# Reading a nanobody interface with a BlaI/MecI/CopY regulator

The target was a transcriptional regulator of the BlaI/MecI/CopY family from Peptostreptococcus, possibly a single domain of the full protein. The binder was a nanobody of 119 residues.

Target sequence: MRGLLTKLSDREEDVMSILWNTDKSLTATEIFHCNEEISKNTIQVVLRNLLKKEYIKVSDVVYSGTTLSRSYTYLITAEEYAADQLQALKNSTFSFSHTAFYEYMKKYGNQDILDGIKKNA

Starting nanobody: QLQLVESGGGLVQPGGSLRLSCEASGSTSSINSVAWYRQAPGKQRELVAWIPNNGMKLTADSVKGRFTISRDNAKNTVYLQMNSLRPEDTAIYYCAAHTRDGFTRSEHWGKGTPVTVSS

Here is the predicted structure of the unmutated complex.
């Protein structure tokens, strides 16, 4: 098994990225206003799929103008998703190198992440 | 603890402008987004504008083009610039911060600042 989480499509990742950038629950309309390049109809389909994949839940029913709408929040954190993707790649790579991974992270400005990992180890 | 203090409300004539401030103090590094809400008497609280740390800010359709949310990180302050004010904008305006500590998510509210738009 490469990773434990169900894979996301590009549009599903786009919607999750919006939810992960805030800890406010969001309605479909609010998500649309964060990235209007994705149609509201597409956002509704993506939200339904993300519910099925258990990446999100309905957190409340709120007014959007005069209409009641579902609001959504993530169940899977961005960090859990990132770690699962790394795990999947690591498990499929014959000679995964911790040194190579560390040096790339450090070279491209991720010292804060590396320090945080080390502090918790 | 995280504390939010709104200011800048008051009485203004139709067509006028106000700038609301939401100053955060305490555990401000855990804030991932700040929102402005408003609640008029007898009405439900509604989202007015929202600004996440990362990503595109949002303004409600009812105030789009008239209200602008912005942030000054050096002052830990989020602003709501309200232009072309109308009597229907009369409400108590609240700021709310959404925070995270590991897996724990929390919502923190200010006490509100009243805005009255009337002749």
């Amino acid at each position: 098994m490469r990773g434990l989480l169900t894979k996301l499509s590009d549009r599903e990742e786009d919607v999750m990225s919006i939810l992960w950038n805030t800890d406010k629950s969001l309605t479909a309309t609010e998500i649309f206003h964060c990235n209007e390049e994705i149609s509201k109809n597409t956002i509704q389909v993506v939200l339904r799929n993300l519910l099925k994949k258990e990446y999100i839940k309905v957190s409340d029913v709120v007014y959007s103008g005069t209409t009641l709408s579902r609001s959504y929040t993530y169940l899977i954190t961005a960090e859990e998703y990132a770690a699962d993707q790394l795990q999947a790649l690591k498990n499929s790579t014959f000679s995964f190198s911790h040194t190579a991974f560390y040096e790339y992270m450090k070279k491209y400005g991720n010292q804060d992440i590396l320090d945080g990992i080390k502090k918790n180890a | 603890q995280l504390q939010l203090v709104e200011s800048g409300g008051g009485l203004v004539q139709p067509g006028g402008s106000l700038r609301l401030s939401c100053e955060a103090s305490g555990s401000t590094s855990s804030i991932n987004s700040v929102a402005w809400y408003r609640q008029a008497p007898g009405k439900q609280r509604e989202l007015v504008a929202w600004i996440p740390n990362n990503g595109m800010k949002l303004t409600a359709d009812s105030v789009k083009g008239r209200f602008t949310i912005s942030r000054d990180n050096a002052k830990n302050t989020v602003y709501l610039q309200m232009n072309s004010l109308r009597p229907e904008d009369t409400a108590i305006y609240y700021c709310a911060a959404h925070t995270r500590d590991g897996f724990t998510r929390s919502e923190h509210w200010g006490k509100g600042t009243p805005v009255t738009v009337s002749s």

The site on the target included a loop bearing Asp23, Lys24 and Leu26, flanked by helical residues Asn21 and Thr22 on one side and Glu30, His33 and Cys34 on the other. It also took in strand residues Tyr63, Thr73 and Tyr74, loop residue Thr77, and helical Glu79 and Glu80. Numbering runs sequentially along each chain and follows no antibody scheme.

Every structure and every shift in binding described here was computed, not measured. Each mutant carried one change to the nanobody and was compared with the working design, the best sequence up to that point.

## 1. Asn32Phe

According to the structural model, Asn32Phe greatly decreased binding. Asn32, in the nanobody's first binding loop (CDR1), had formed a hydrogen bond with the target's Asp23. Phenylalanine is bulkier and has no donor to offer a carboxylate, which may be why the mutant could not be placed reliably on the target.

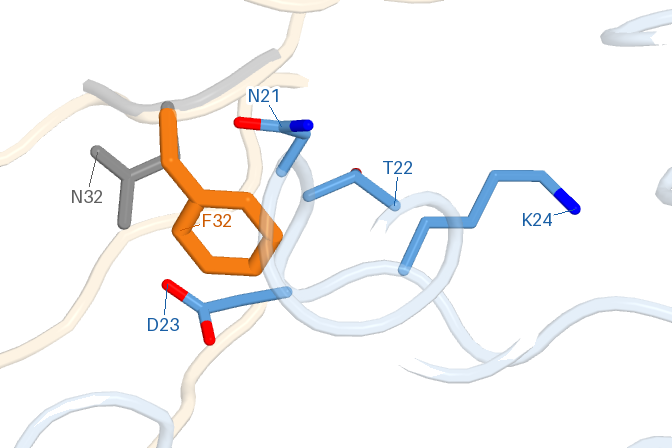
Asn32Phe overlaid on the earlier pose, with the old side chain in gray, the new one in orange, and target residues Asn21 to Lys24 in blue. Only one of the repeated predictions is pictured each time, with dashes for its possible hydrogen bonds; the text counts only contacts that most of the models share.

## 2. Arg105Trp

Arg105Trp was predicted to impair binding severely. In CDR3, Arg105 had rested against the target's Asp23 and Tyr74 while hydrogen bonding to Thr73 and the backbone of Tyr74. No dependable complex emerged with tryptophan, whose rigid ring probably could not reproduce arginine's reach and spread of donors.

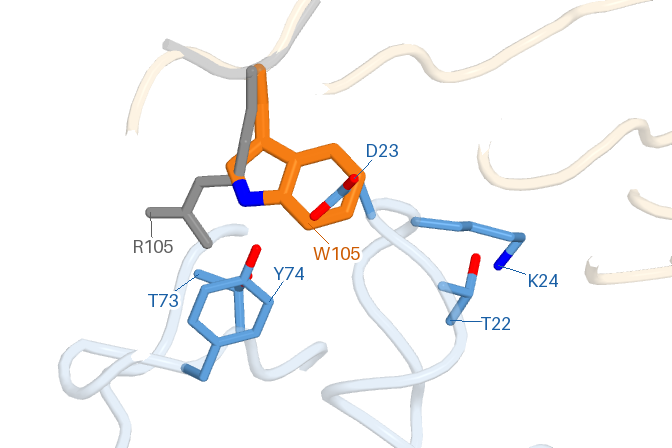
Arg105Trp overlaid on the earlier pose, near target Asp23, Thr73 and Tyr74.

## 3. Arg100Gly

The call for Arg100Gly was that predicted binding went sharply down. This CDR3 arginine had touched the target's Asp23 and Thr77 and formed a salt bridge with Glu79. Glycine removes the side chain and also loosens the backbone, and either effect could explain why the binding geometry became uncertain.

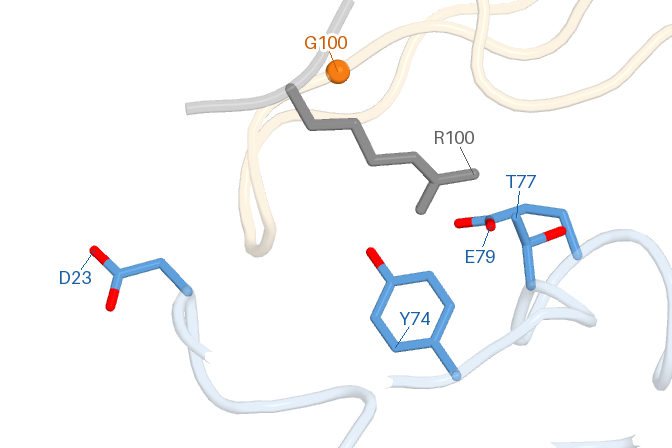
Arg100Gly with target Asp23, Tyr74, Thr77 and Glu79.

## 4. Ser33Val

Computed against the working design, Ser33Val was strongly negative for binding. Ser33, in CDR1, had made a hydrogen bond to the target's Thr22. Valine brings a branched side chain with no hydroxyl, and it left no convincing bound arrangement. This mutant alone could not separate the effect of shape from that of polarity.

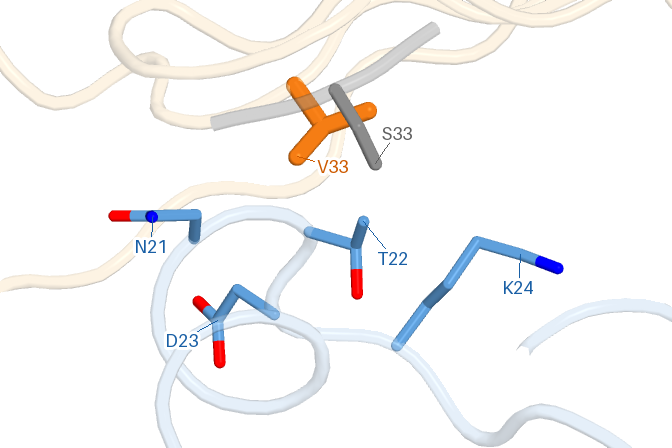
Ser33Val with target Asn21, Thr22, Asp23 and Lys24.

## 5. Arg100Ser

Given Arg100Ser, the model expected greatly diminished binding and could not settle on a complex. Serine is polar and less flexible than glycine, but it is short and uncharged. Polarity alone was apparently no substitute for the salt bridge to the target's Glu79.

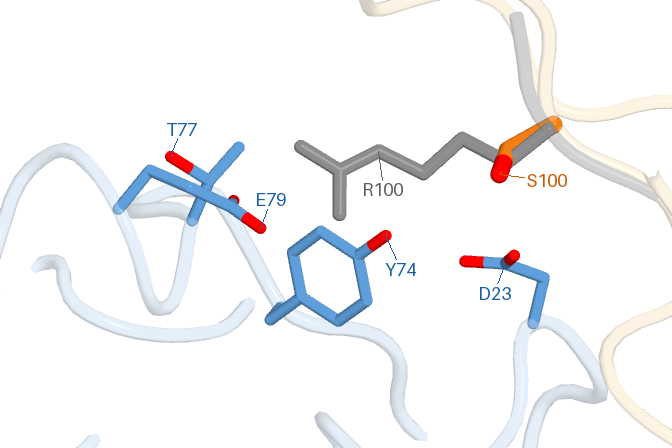
Arg100Ser overlaid on the earlier pose, near target Asp23, Thr77 and Glu79.

## 6. Phe103Gly

Under Phe103Gly, the modelled interface became much weaker. The CDR3 ring had lain against the target's Thr77 and Glu80, a reminder that polar residues also offer carbon surfaces for packing. Without it the nanobody's placement was doubtful, perhaps through lost packing, a floppier loop, or both.

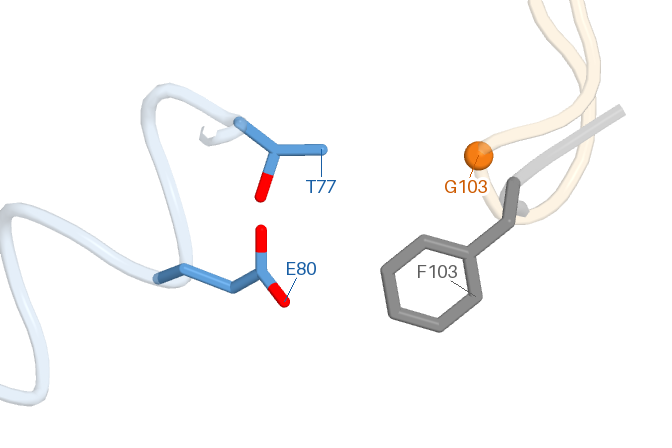
Phe103Gly overlaid on the earlier pose, near target Thr77 and Glu80.

## 7. Asn32Tyr

In the structural model, Asn32Tyr decreased binding drastically, leaving no trustworthy pose. Tyrosine can donate a hydrogen bond, but its hydroxyl lies much farther from the backbone than asparagine's amide. It was probably too large to meet the target's Asp23 in the same way.

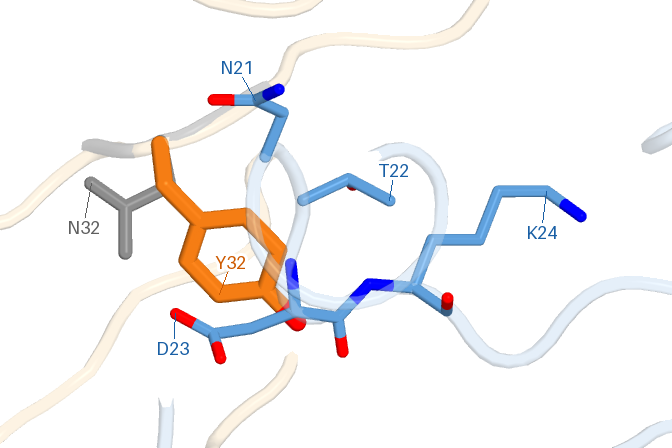
Asn32Tyr overlaid on the earlier pose, near target Asn21 to Lys24.

## 8. Arg100Ala

Arg100Ala badly impaired predicted binding, and the complex was again poorly defined. Alanine trims a side chain without giving the backbone glycine's freedom. The result therefore pointed to arginine's own contacts, including the bridge to the target's Glu79, as the likely loss.

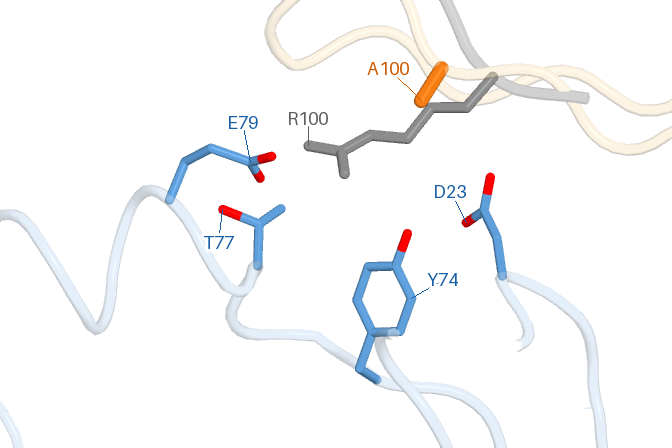
Arg100Ala with target Asp23, Tyr74, Thr77 and Glu79.

## 9. Arg105Tyr

For Arg105Tyr, the prediction was that binding went far down. The model found no reliable replacement for arginine's hydrogen bonds to the target's Thr73 and Tyr74. A neutral ring with a lone hydroxyl seemed a poor stand-in for a charged guanidinium group.

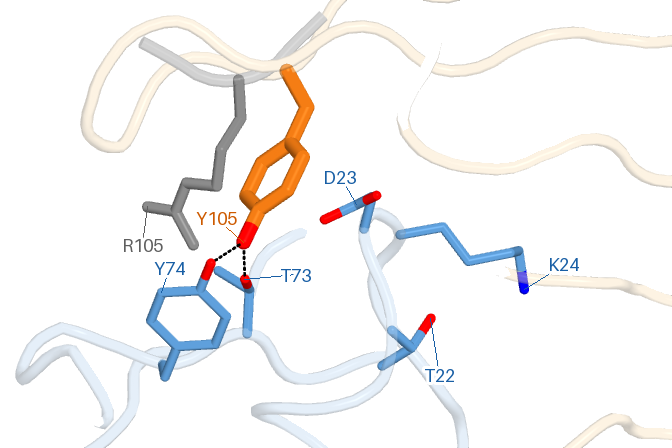
Arg105Tyr with target Asp23, Thr73 and Tyr74.

## 10. Arg105Ala

Compared with the working design, Arg105Ala was computed to be heavily negative for binding. Alanine is too short to replace arginine against the target's Asp23, Thr73 and Tyr74, and no clear binding mode remained. Since a small residue fared as poorly as the rings, crowding alone was unlikely to explain this position.

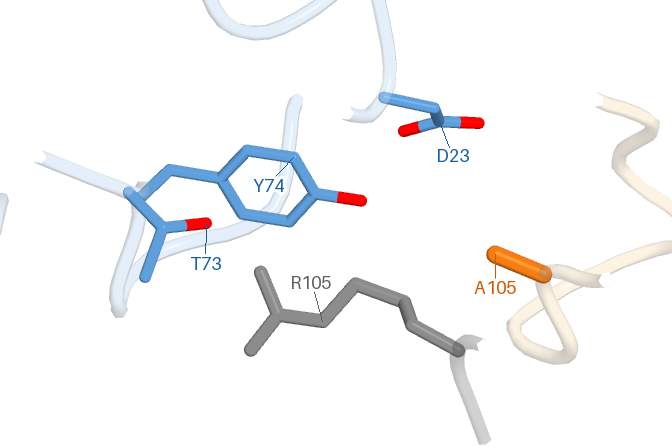
Arg105Ala with target Asp23, Thr73 and Tyr74.

## 11. Leu58Tyr

Given Leu58Tyr, the model expected improved binding. Leu58, in CDR2, had touched the target's Glu30, while tyrosine reached both Glu30 and His33, about a helical turn apart. The longer, flatter side chain plausibly covered more of that helix.

Elsewhere, the nanobody's Pro52 came against the target's Thr22, while Ser33 and Trp50 lost hydrogen bonds to that residue. The gain was thus the net result of several shifts. Leu58Tyr became the working design.

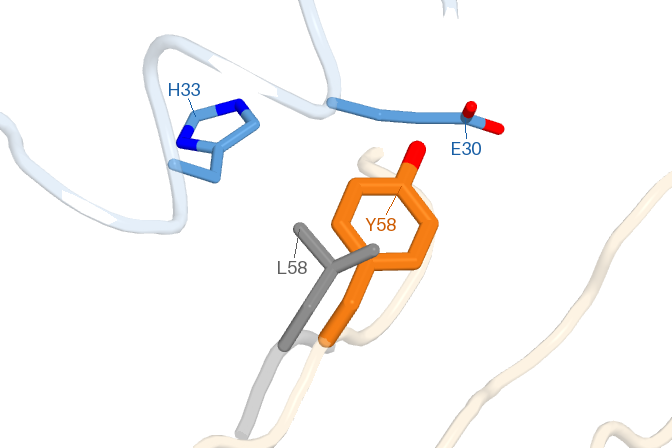
Leu58Tyr with target Glu30 and His33.

## 12. Arg100Thr

Under Arg100Thr, the predicted interface became far weaker. In the new working design, Arg100 still lay against the target's Asp23 and paired with Glu79. Threonine yielded no credible complex, consistent with a need for length and positive charge beside these acidic residues.

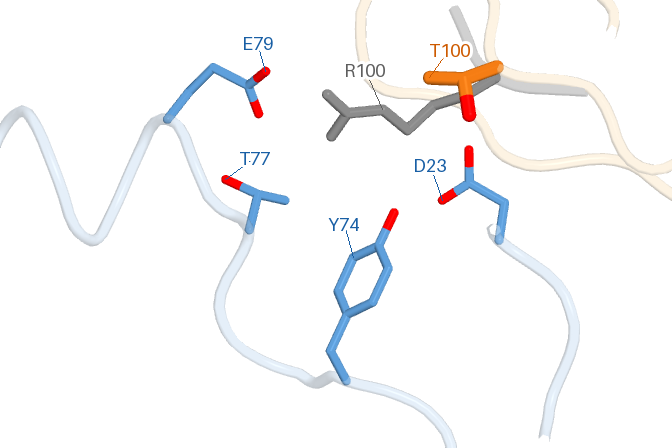
Arg100Thr overlaid on the earlier pose, near target Asp23, Thr77 and Glu79.

## 13. Arg105Glu

According to the model, Arg105Glu decreased binding steeply and left the pose unresolved. Charged glutamate cannot donate hydrogen bonds as arginine presumably did to the target's Thr73 and Tyr74 backbone. It would also bring negative charge near the target's Asp23, a possible further penalty.

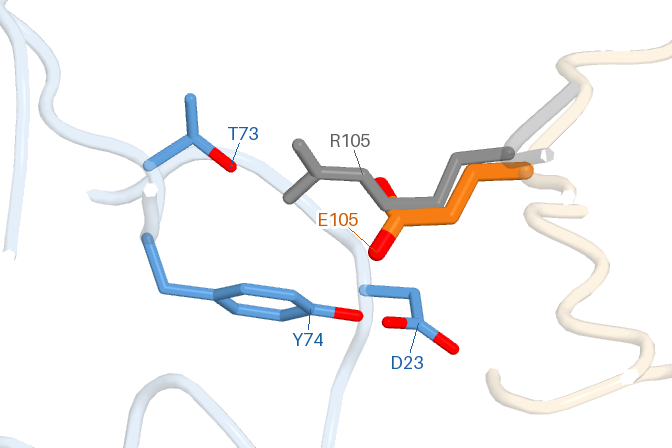
Arg105Glu overlaid on the earlier pose, near target Asp23, Thr73 and Tyr74.

## 14. Arg105Tyr in the Leu58Tyr background

Arg105Tyr, now made alongside Tyr58, again severely impaired predicted binding. Arginine's contacts with the target's Asp23, Thr73 and Tyr74 had persisted in the working design, and without it the nanobody had no secure placement. The gain in CDR2 evidently could not offset this loss in CDR3.

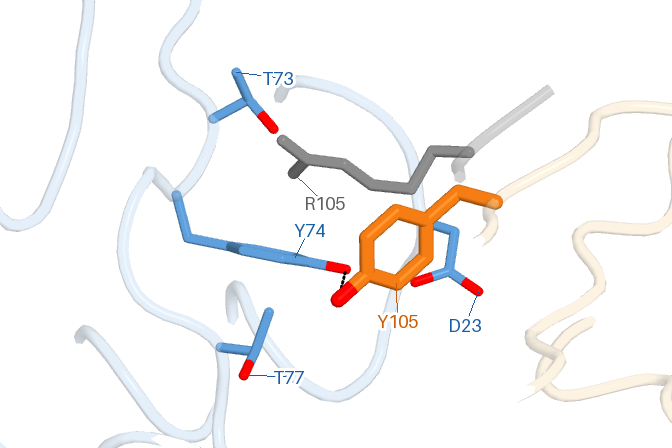
Arg105Tyr with target Asp23, Thr73, Tyr74 and Thr77.

## 15. Asn32His

The model's call for Asn32His was that binding went down, though less than with phenylalanine or tyrosine. Both asparagine and histidine touched the target's Asp23 and hydrogen bonded to it. Keeping that bond may have limited the damage, but the contacts did not explain the decline itself. Asn32 stayed.

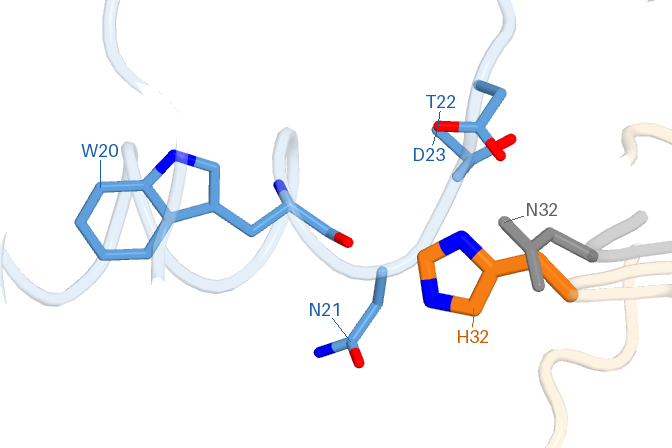
Asn32His with target Trp20, Asn21, Thr22 and Asp23.

## 16. Arg105Pro

Computed against the working design, Arg105Pro was strongly negative for binding, with no well-defined complex. Proline has no donor for the target's Thr73 or Tyr74 backbone. It may also have bent CDR3, although losing arginine had been costly with every other replacement too.

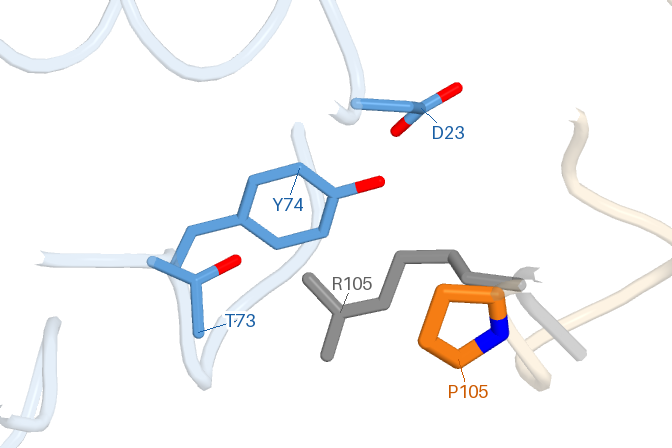
Arg105Pro overlaid on the earlier pose, near target Asp23, Thr73 and Tyr74.

## 17. His98Tyr

Given His98Tyr, binding was expected to improve. At this CDR3 position, both rings lay against the target's Asp23 and Lys24. The differences appeared elsewhere: the nanobody's Arg100 gained a salt bridge to Asp23, and its Pro52 lost contact with the target's Thr22.

The larger ring may have favored that charge pairing indirectly, since its own partners were unchanged. The working design became Leu58Tyr/His98Tyr.

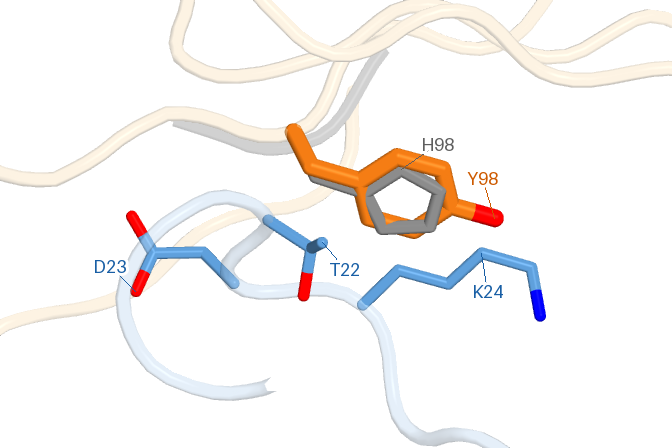
His98Tyr with target Thr22, Asp23 and Lys24.

## 18. Ser33Thr

Under Ser33Thr, the modelled interface became much stronger, and the change was kept. By this stage Ser33 touched the target's Thr22 and hydrogen bonded to its backbone. Threonine preserved that bond and packed against the target's Lys24 instead. Valine has nearly the same shape but had fared badly in the starting design, suggesting that the extra methyl group helped only alongside a hydroxyl.

The surroundings shifted too. The nanobody's Asn32 gained a hydrogen bond to the backbone of target Asn21, Trp50 gained one to target Glu30, and Pro52 returned to target Thr22. Meanwhile, Leu47 left target Lys24, and target Asp23 lost its contact with Tyr98 and its salt bridge with Arg100. The benefit may therefore have reflected a broader resettling of the interface.

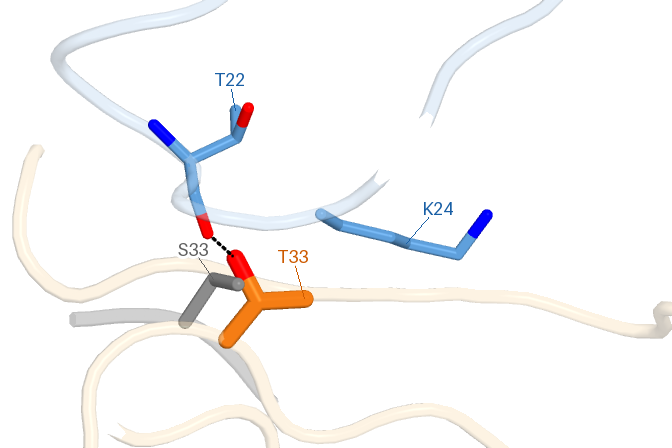
Ser33Thr with target Thr22 and Lys24.

## The resulting design

The best design was Ser33Thr/Leu58Tyr/His98Tyr. Its predicted binding was far better than that of the start, and its interface was modelled with confidence.

Final nanobody: QLQLVESGGGLVQPGGSLRLSCEASGSTSSINTVAWYRQAPGKQRELVAWIPNNGMKYTADSVKGRFTISRDNAKNTVYLQMNSLRPEDTAIYYCAAYTRDGFTRSEHWGKGTPVTVSS

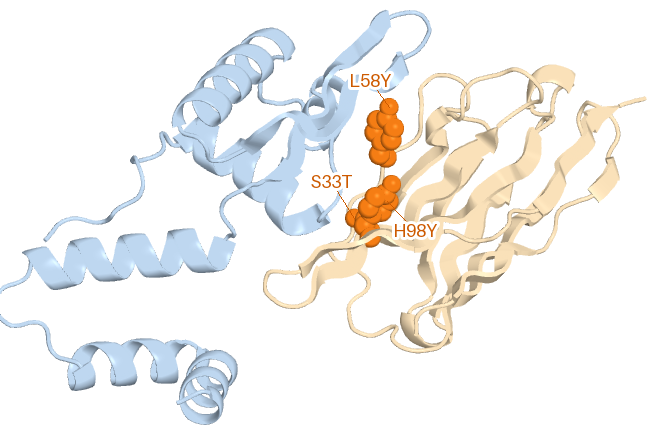
The whole final complex, with the target in pale blue, the nanobody in pale orange, and the side chains changed by Ser33Thr/Leu58Tyr/His98Tyr as orange spheres.

## What this target wants from a binder

In CDR3, the predictions favored long, positively charged side chains: Arg100 to pair with the target's Glu79, and Arg105 to hydrogen bond with its Thr73 and Tyr74 backbone. They also favored keeping Phe103 against the target's Thr77 and Glu80, although only glycine was tried there. In CDR1, they preferred compact polar residues, with Asn32 bonding to the target's Asp23 and Asn21 backbone, and Thr33 to its Thr22 backbone.

Tyrosine was preferred at nanobody position 58, against target Glu30 and His33, and at position 98, against target Lys24. The nanobody's Trp50 lay across target Thr22, Lys24, Leu26 and Cys34, and its Gln44, Leu47, Pro52 and Met56 also made contact, but none of these positions was varied.

The predictions argued against small, neutral residues at position 100, against every replacement tried for Arg105, and against rings at 32, valine at 33 and glycine at 103. The changes they favored added a little bulk at existing contacts while preserving the ability to form hydrogen bonds.